# Antibody Fv designs against a NifU C-terminal domain protein

The target was the NIF system FeS cluster assembly NifU C-terminal domain-containing protein from Actinomycetota.

Target sequence: MRTQVEETIEVIRPALQADGGDIILREVDETTGIVSVTLTGACGTCPASDQTLKAGIERIMRDRIDGITEVIAV

Starting Fv, numbered sequentially along each chain: VH: QVQLVQSGAEVKKPGSSVKVSCKASGGDFDIDIFSWVRQAPGQGLEWMGGINGFLLTTNYAQKFQGRVTITADESTSTAYMELSSLRSEDTAVYYCARTVGHSTDGSSVTVWGQGTMVTVSS VL: QSVLTQPPSVSGAPGQRVTISCTGGNSNIGAGPGVHWYQQLPGAAPKLLIYGNNKRPSGVPDRFSGSQSGTSASLAITGLQADDEADYYCQSDLHRLAIWFFGGGTQLTVL

Backbone model:
Amino acid sequence: MRTQVEETIEVIRPALQADGGDIILREVDETTGIVSVTLTGACGTCPASDQTLKAGIERIMRDRIDGITEVIAV
Amino acid sequence: QVQLVQSGAEVKKPGSSVKVSCKASGGDFDIDIFSWVRQAPGQGLEWMGGINGFLLTTNYAQKFQGRVTITADESTSTAYMELSSLRSEDTAVYYCARTVGHSTDGSSVTVWGQGTMVTVSS
Amino acid sequence: QSVLTQPPSVSGAPGQRVTISCTGGNSNIGAGPGVHWYQQLPGAAPKLLIYGNNKRPSGVPDRFSGSQSGTSASLAITGLQADDEADYYCQSDLHRLAIWFFGGGTQLTVL
């Protein structure tokens, strides 16, 4: 699970960087399927951060990785 | 390698609709941005609208609002642009373009389809 | 009705340097990640020439260069060649929104 999460983050990272942001993986809980990330730069503090997190990152991870249930910002 | 192949040329009557397809290969379809641009004979490039596949947002140029629909089908890796209520002024080459995250410096790279000629004859 | 302003035409002799300007504002060039430039040869689709103000894709020679200052951008072509004769477009974008802004295009003639 963690390797797939890391690979998926590297696929997503350029889209975040194009918006002036970035992503740091903090934790993958393989029991719950919860992934903890930190969004930095323009993506971390703006009103659109929930859309980036839920519509973008979480959606893509759940589509590509079995067992992922949620992605949270910490 | 990222590539875009568009559907073939079409001849349409005024008042009808056209739907142009843009088949994408390579890259990550569900993350990329698809943009539609047209060029009337002897004219410049005109942006019609785009879809952000990552954020699931779509925006249209005001000139085309209400006549254009841009969609994406991930299962076939195909983007679509449909233009309704066609007029002779809509005669143009229609391009799709795909914006991919390319560089570690946060920049984006855009790849263009070959274009689709749409002729609207009265 | 281009959003970004370019000169309609420029010309130069072989071996010379030309520049093409692109003028916008705070809501387009000033709000985006940078200015992109396209070359369009007759009968062809636009080809990416410069991205992110000053970066060249693989295969684009270093005699093509770009810059941005404030809400304006410039494309420079040195060592002008006959096959540089084409239309050139500047573009800015609001990446998150999938919104593009084009210049009106500049016809480059090589004399």

All structures and effects were computed rather than measured, each effect resting on a model's assessment of the predicted interface.

## CDR-H1 and CDR-H3

Heavy-chain I31W/S103Y was predicted to bind far worse than the starting design. Heavy-chain I31 had rested against the hydrophobic target residues V11, I12 and I60, while S103 only grazed target Q17. The variant could not be placed reliably on the target. Tryptophan may have been too bulky for position 31, although the tyrosine could also have contributed. The starting sequence remained the working design.

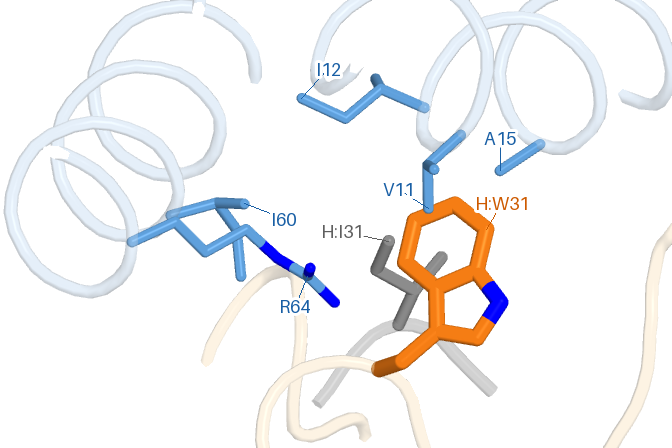
Heavy-chain I31W with target V11, I12, A15, I60 and R64; in the close-ups, old side chains are gray, new ones orange and target residues blue. The close-ups each come from a single predicted structure, whose polar contacts are dashed; the text counts only contacts that most of the models share.

Heavy-chain H102N/S103R was expected to enhance affinity. Like the histidine before it, N102 only brushed target P14. R103 exchanged the serine's marginal contact with target Q17 for packing against V11, probably through the aliphatic part of its long side chain. Heavy-chain F54 lost contact with target T52. The individual contributions were unresolved, and both mutations entered the working design.

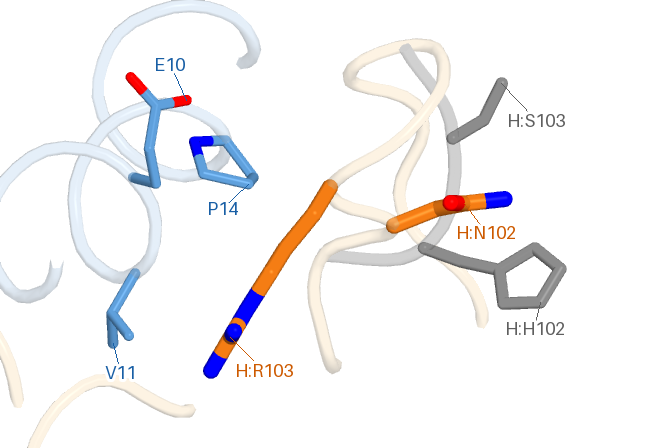
Heavy-chain H102N/S103R with target E10, V11 and P14, the old binder superimposed on the new pose.

## CDR-H2 and the neighbouring loops

With heavy-chain G53L alone, the Fv was predicted to bind better. The backbone hydrogen bond from this position to target R59 persisted, and the leucine side chain found no target partner. Nearby, heavy-chain T57 gained a hydrogen bond to target Q51. The benefit was therefore probably indirect, perhaps because replacing a flexible glycine steadied CDR-H2. The mutation was retained.

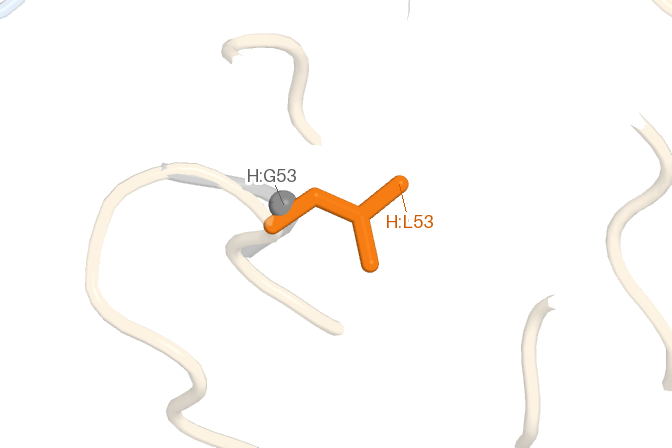
Heavy-chain G53L, with no target residue near enough to be drawn.

Combining heavy-chain I31L/G101F with light-chain N54T left predicted affinity essentially unchanged. Heavy-chain L31 kept the isoleucine's contacts with target V11 and I60, and F101 covered target P14, A15 and A18, where glycine had only skimmed P14. Light-chain position 54 had no stable target contact in either form. Heavy-chain R103 also reached target P14, and light-chain R96 formed a hydrogen bond to the target A48 backbone. These gains may have been offset by lost packing of heavy-chain D28 against target V11 and R64, and of D30 against target I60. The working design was kept.

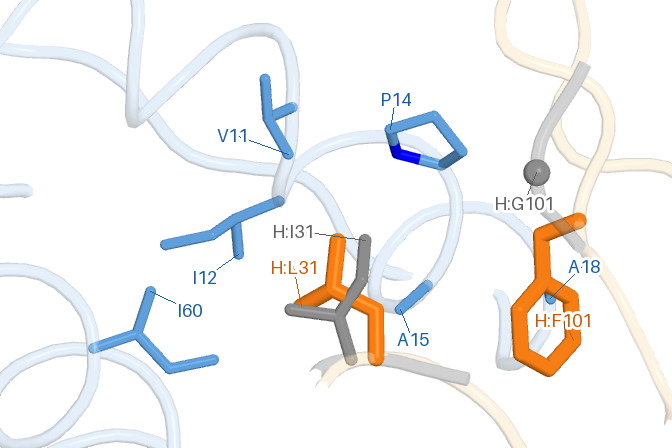
Heavy-chain I31L/G101F with target V11, I12, P14, A15, A18 and I60.

Heavy-chain F54L/L56E was expected to be a weaker binder. The F54 ring had lain among target I12, L16, G56, I57 and I60, whereas the smaller leucine reached only G56, while keeping the backbone hydrogen bond to R59. Heavy-chain E56 added a salt bridge to target R59, but CDR-H2 lost its hydrogen bonds to target Q51. A favorable charge pair apparently could not make up for these losses, and the pair was discarded.

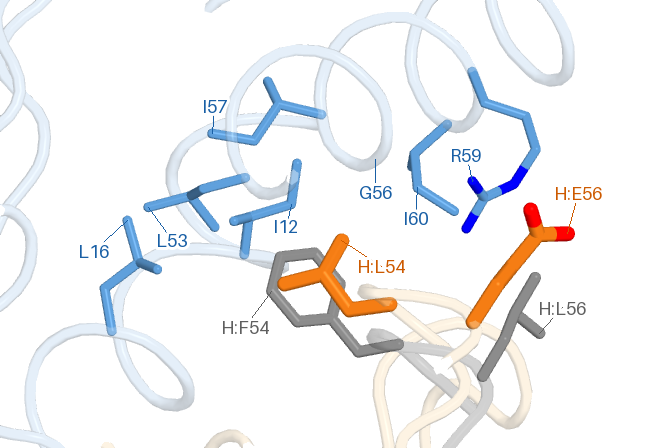
Heavy-chain F54L/L56E with target I12, L16, L53, G56, I57, R59 and I60.

Heavy-chain I31L/G101F/T110I was predicted to bind better and became the working design. L31 again contacted target V11 and I60, and F101 again covered target P14, A15 and A18, a small nonpolar surface suited to a flat ring. Heavy-chain D30 kept its packing against target I60 this time, and heavy-chain L55 reached target L53 while losing its hydrogen bond to Q51. This design differed from the earlier I31L/G101F combination only in carrying heavy-chain T110I instead of light-chain N54T. Neither position contacted the target steadily, so direct contacts did not explain the different outcomes.

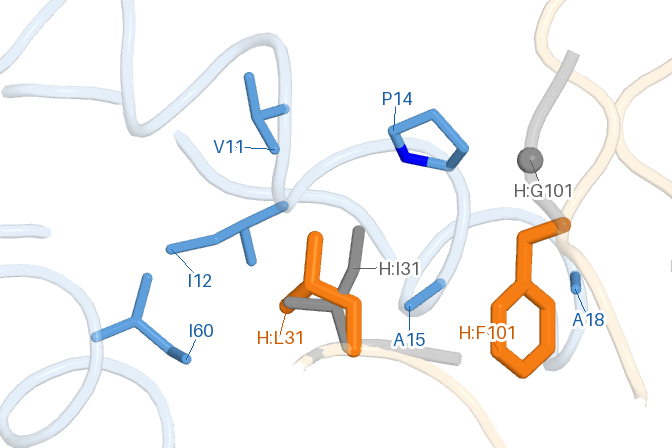
Heavy-chain I31L/G101F, from the design containing T110I, with target V11, I12, P14, A15, A18 and I60.

Heavy-chain L31Y/F101I was expected to reduce affinity sharply and was dropped. It replaced the leucine against target V11 and I60 with an aromatic residue, and the ring over target P14, A15 and A18 with a branched aliphatic one. No dependable complex emerged. Crowding at position 31, poorer coverage at position 101, or both could have been responsible.

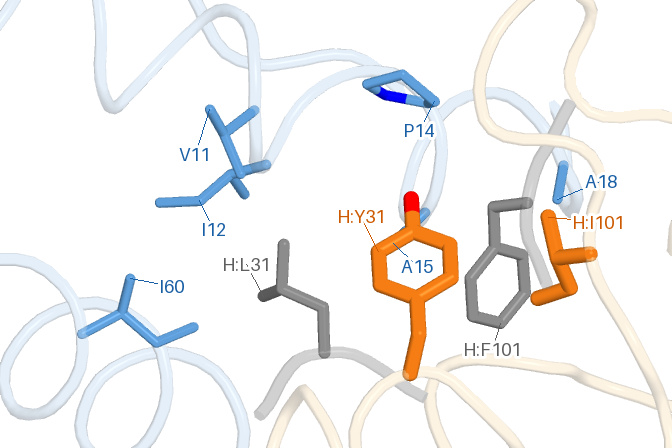
Heavy-chain L31Y/F101I with target V11, I12, P14, A15, A18 and I60.

## CDR-L3 and the heavy-chain contact patches

Heavy-chain F101Y with light-chain R96Y was expected to be a stronger binder. Heavy-chain Y101 preserved the phenylalanine's contacts. Light-chain R96 had lain against target C46, S49 and L53, with a hydrogen bond to S49. Its replacement nestled among target L16, D19, C46, A48 and L53, donated or accepted hydrogen bonds at the backbone of L16 and G21, and bonded to D19 through its own backbone. Tyrosine plausibly suited this pocket by pairing a ring for the nonpolar walls with a hydroxyl for the exposed backbone. The new contacts pointed to R96Y, although it was not tested alone. Both mutations were carried forward.

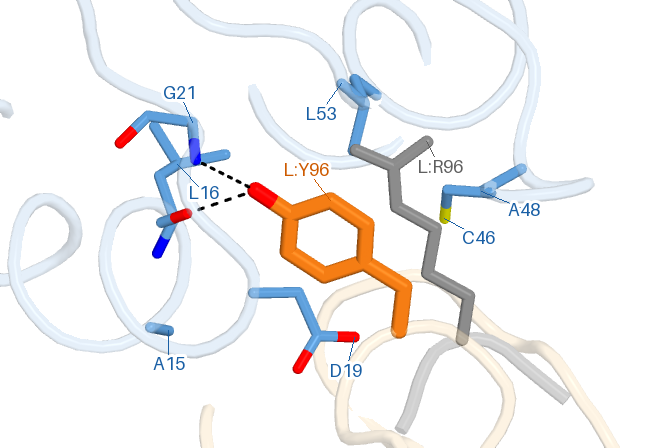
Light-chain R96Y with target A15, L16, D19, G21, C46, A48 and L53.

For heavy-chain D30Y/L31W/Y101W, much weaker binding was predicted. D30 had contacted target I60 and formed a salt bridge with R64, L31 had fitted against target V11, I12 and I60, and Y101 had covered target P14, A15 and A18. With that charge removed and all three side chains enlarged, no reliable binding mode was found. The result was consistent with limited room at position 31 but did not isolate it, and the design was set aside.

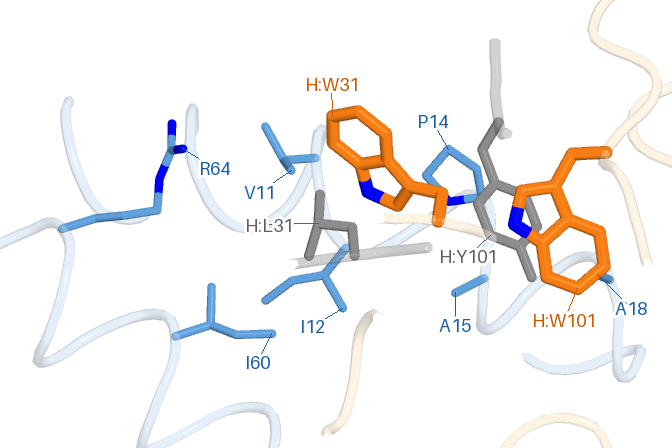
Heavy-chain L31W/Y101W with target V11, I12, P14, A15, A18, I60 and R64.

Heavy-chain L56P with light-chain L94G was predicted to bind far worse and was not retained. The Fv adopted a different pose. Heavy-chain position 56 left target R59 and only grazed A15 and D19, while light-chain position 94 moved from the edge of target D19 to the edge of R64. Proline restricts the backbone and glycine loosens it, so either may have distorted a binding loop.

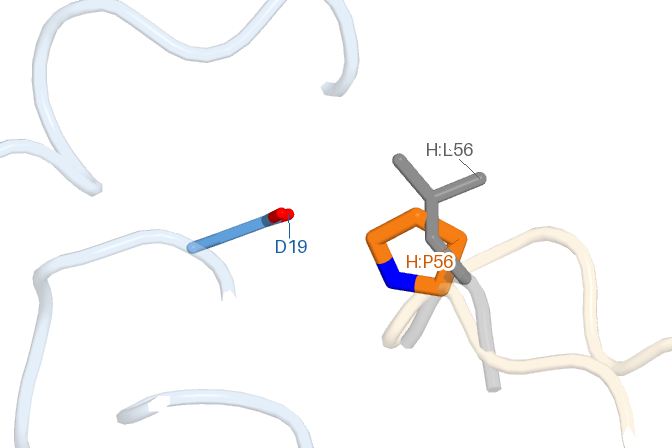
Heavy-chain L56P with target D19, the old binder superimposed on the new pose.

A large drop in affinity was expected for heavy-chain F54W/R103I with light-chain L94N. Heavy-chain W54 kept most of the phenylalanine's contacts but lost target I57, and I103 still met target V11. Light-chain N94 remained marginal at target D19, while Y96 lost its hydrogen bond to the target G21 backbone and gained contact with C43. These modest shifts did not fully explain the decline, though the larger indole may have seated less well. The working design was unchanged.

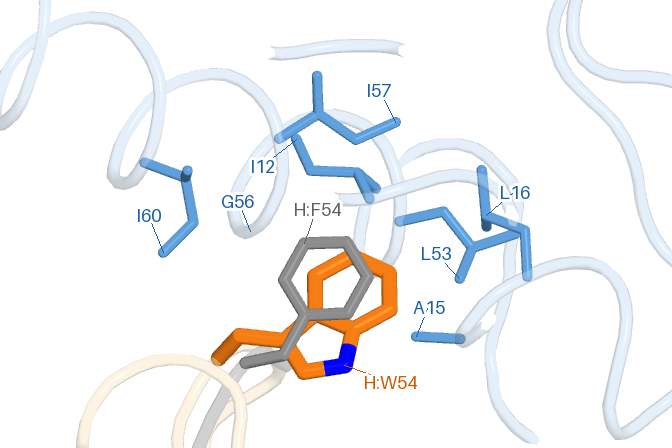
Heavy-chain F54W with target I12, A15, L16, L53, G56, I57 and I60.

Heavy-chain L56R with light-chain Y96L was expected to be a much weaker binder. Heavy-chain R56 still lay against target R59, but now brought two positive charges together. Light-chain L96 kept only the interactions with target D19, giving up the hydrogen bonds to L16 and G21 and the rest of the pocket. Light-chain L97 also lost target P47. Repulsion and the vacated pocket were both plausible causes, and neither mutation was kept.

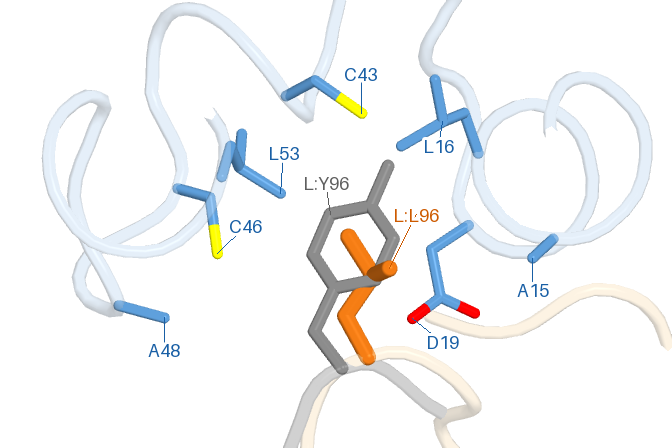
Light-chain Y96L with target A15, L16, D19, C43, C46, A48 and L53.

## The target helices and the adjoining loops

Heavy-chain L31P/L53R was predicted to bind far worse and was discarded. The mutations removed the leucine that met target V11, I12 and I60, and added a positive charge at a position whose backbone had bonded to target R59. The modelled complex was too uncertain to interpret, leaving a distorted CDR-H1 and charge repulsion as possible explanations.

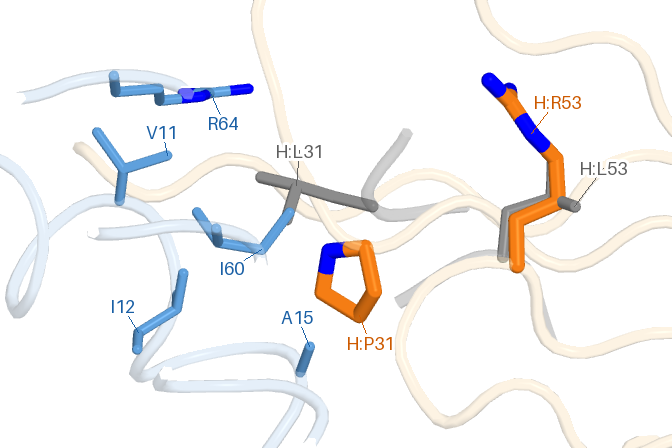
Heavy-chain L31P/L53R, superimposed on the earlier design's pose, with target V11, I12, A15, I60 and R64.

Heavy-chain F54R on its own was expected to reduce affinity drastically. The phenylalanine had occupied the groove formed by target I12, A15, L16, G56, I57 and I60, and the arginine variant had no well-defined placement. Burying a charge in this nonpolar site, close to target R59, was probably too costly. F54 stayed in the working design.

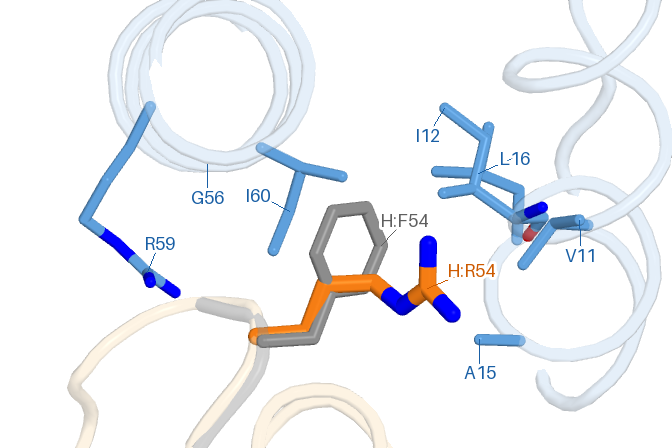
Heavy-chain F54R, superimposed on the earlier design's pose, with target V11, I12, A15, L16, G56, R59 and I60.

Heavy-chain Y101I with light-chain L94V was also predicted to bind far worse. Heavy-chain I101 retained target P14 and A18 but lost A15, and light-chain V94 gave up the faint contact with target D19. Light-chain P33 and H95 both lost target A18, and Y96 lost its packing against target L16. The ring at heavy-chain position 101 may have helped seat the light chain, although L94V could have contributed. Neither mutation was adopted.

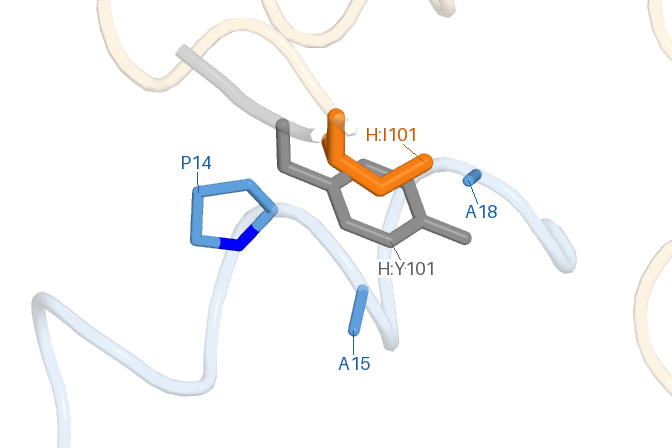
Heavy-chain Y101I with target P14, A15 and A18.

Light-chain L94R was expected to be a weaker binder and was not kept. The arginine traded the leucine's glancing contact with target D19 for a hydrogen bond to the target T45 backbone, while heavy-chain D30 came near the similarly charged target D63. The exposed hydrogen bond may have been worth little, but the contacts gave no firm explanation.

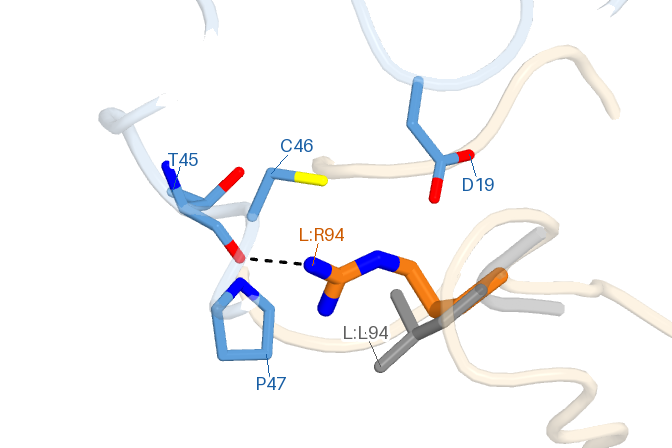
Light-chain L94R with target D19, T45, C46 and P47.

## The final interface

The best design carried heavy-chain I31L/G53L/G101Y/H102N/S103R/T110I and light-chain R96Y. Its interface was modelled with confidence, and it was predicted to bind far better than the starting Fv.

Final sequence: VH: QVQLVQSGAEVKKPGSSVKVSCKASGGDFDLDIFSWVRQAPGQGLEWMGGINLFLLTTNYAQKFQGRVTITADESTSTAYMELSSLRSEDTAVYYCARTVYNRTDGSSVIVWGQGTMVTVSS VL: QSVLTQPPSVSGAPGQRVTISCTGGNSNIGAGPGVHWYQQLPGAAPKLLIYGNNKRPSGVPDRFSGSQSGTSASLAITGLQADDEADYYCQSDLHYLAIWFFGGGTQLTVL

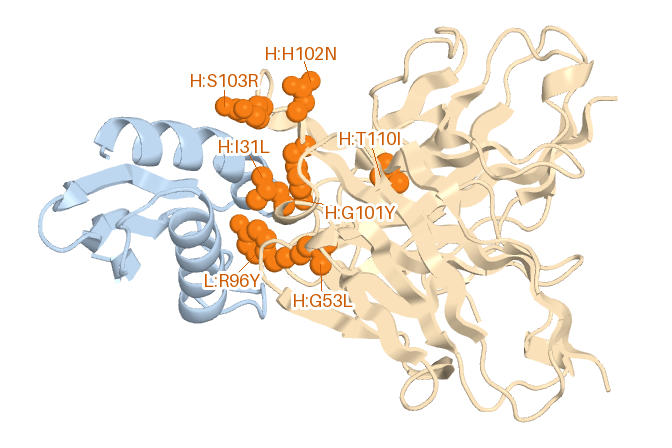
The whole final complex, with the target pale blue, the binder pale orange and side chains differing from the start as orange spheres.

The predictions favored three aromatic anchors: phenylalanine at heavy-chain 54 in the groove around target I12, L16, I57 and I60; tyrosine or phenylalanine at heavy-chain 101 over target P14, A15 and A18; and tyrosine at light-chain 96, whose hydroxyl could reach the backbone of target L16 and G21. Around them, the preferred designs had leucine or isoleucine at heavy-chain 31, arginine at heavy-chain 103 against target V11, and aspartates at heavy-chain 28 and 30 paired with target R64. Leucine was favored at heavy-chain 53, apparently indirectly, and was preserved at heavy-chain 56 and light-chain 94.

The predictions disfavored arginine at heavy-chain 54 and light-chain 94. With less certainty, because the mutations came in combination, they also argued against aromatics or proline at heavy-chain 31, resizing the anchors or replacing them with aliphatic residues, positive charge beside target R59, and new proline or glycine in the binding loops. Close-fitting nonpolar contacts appeared to matter more than an added peripheral salt bridge or hydrogen bond.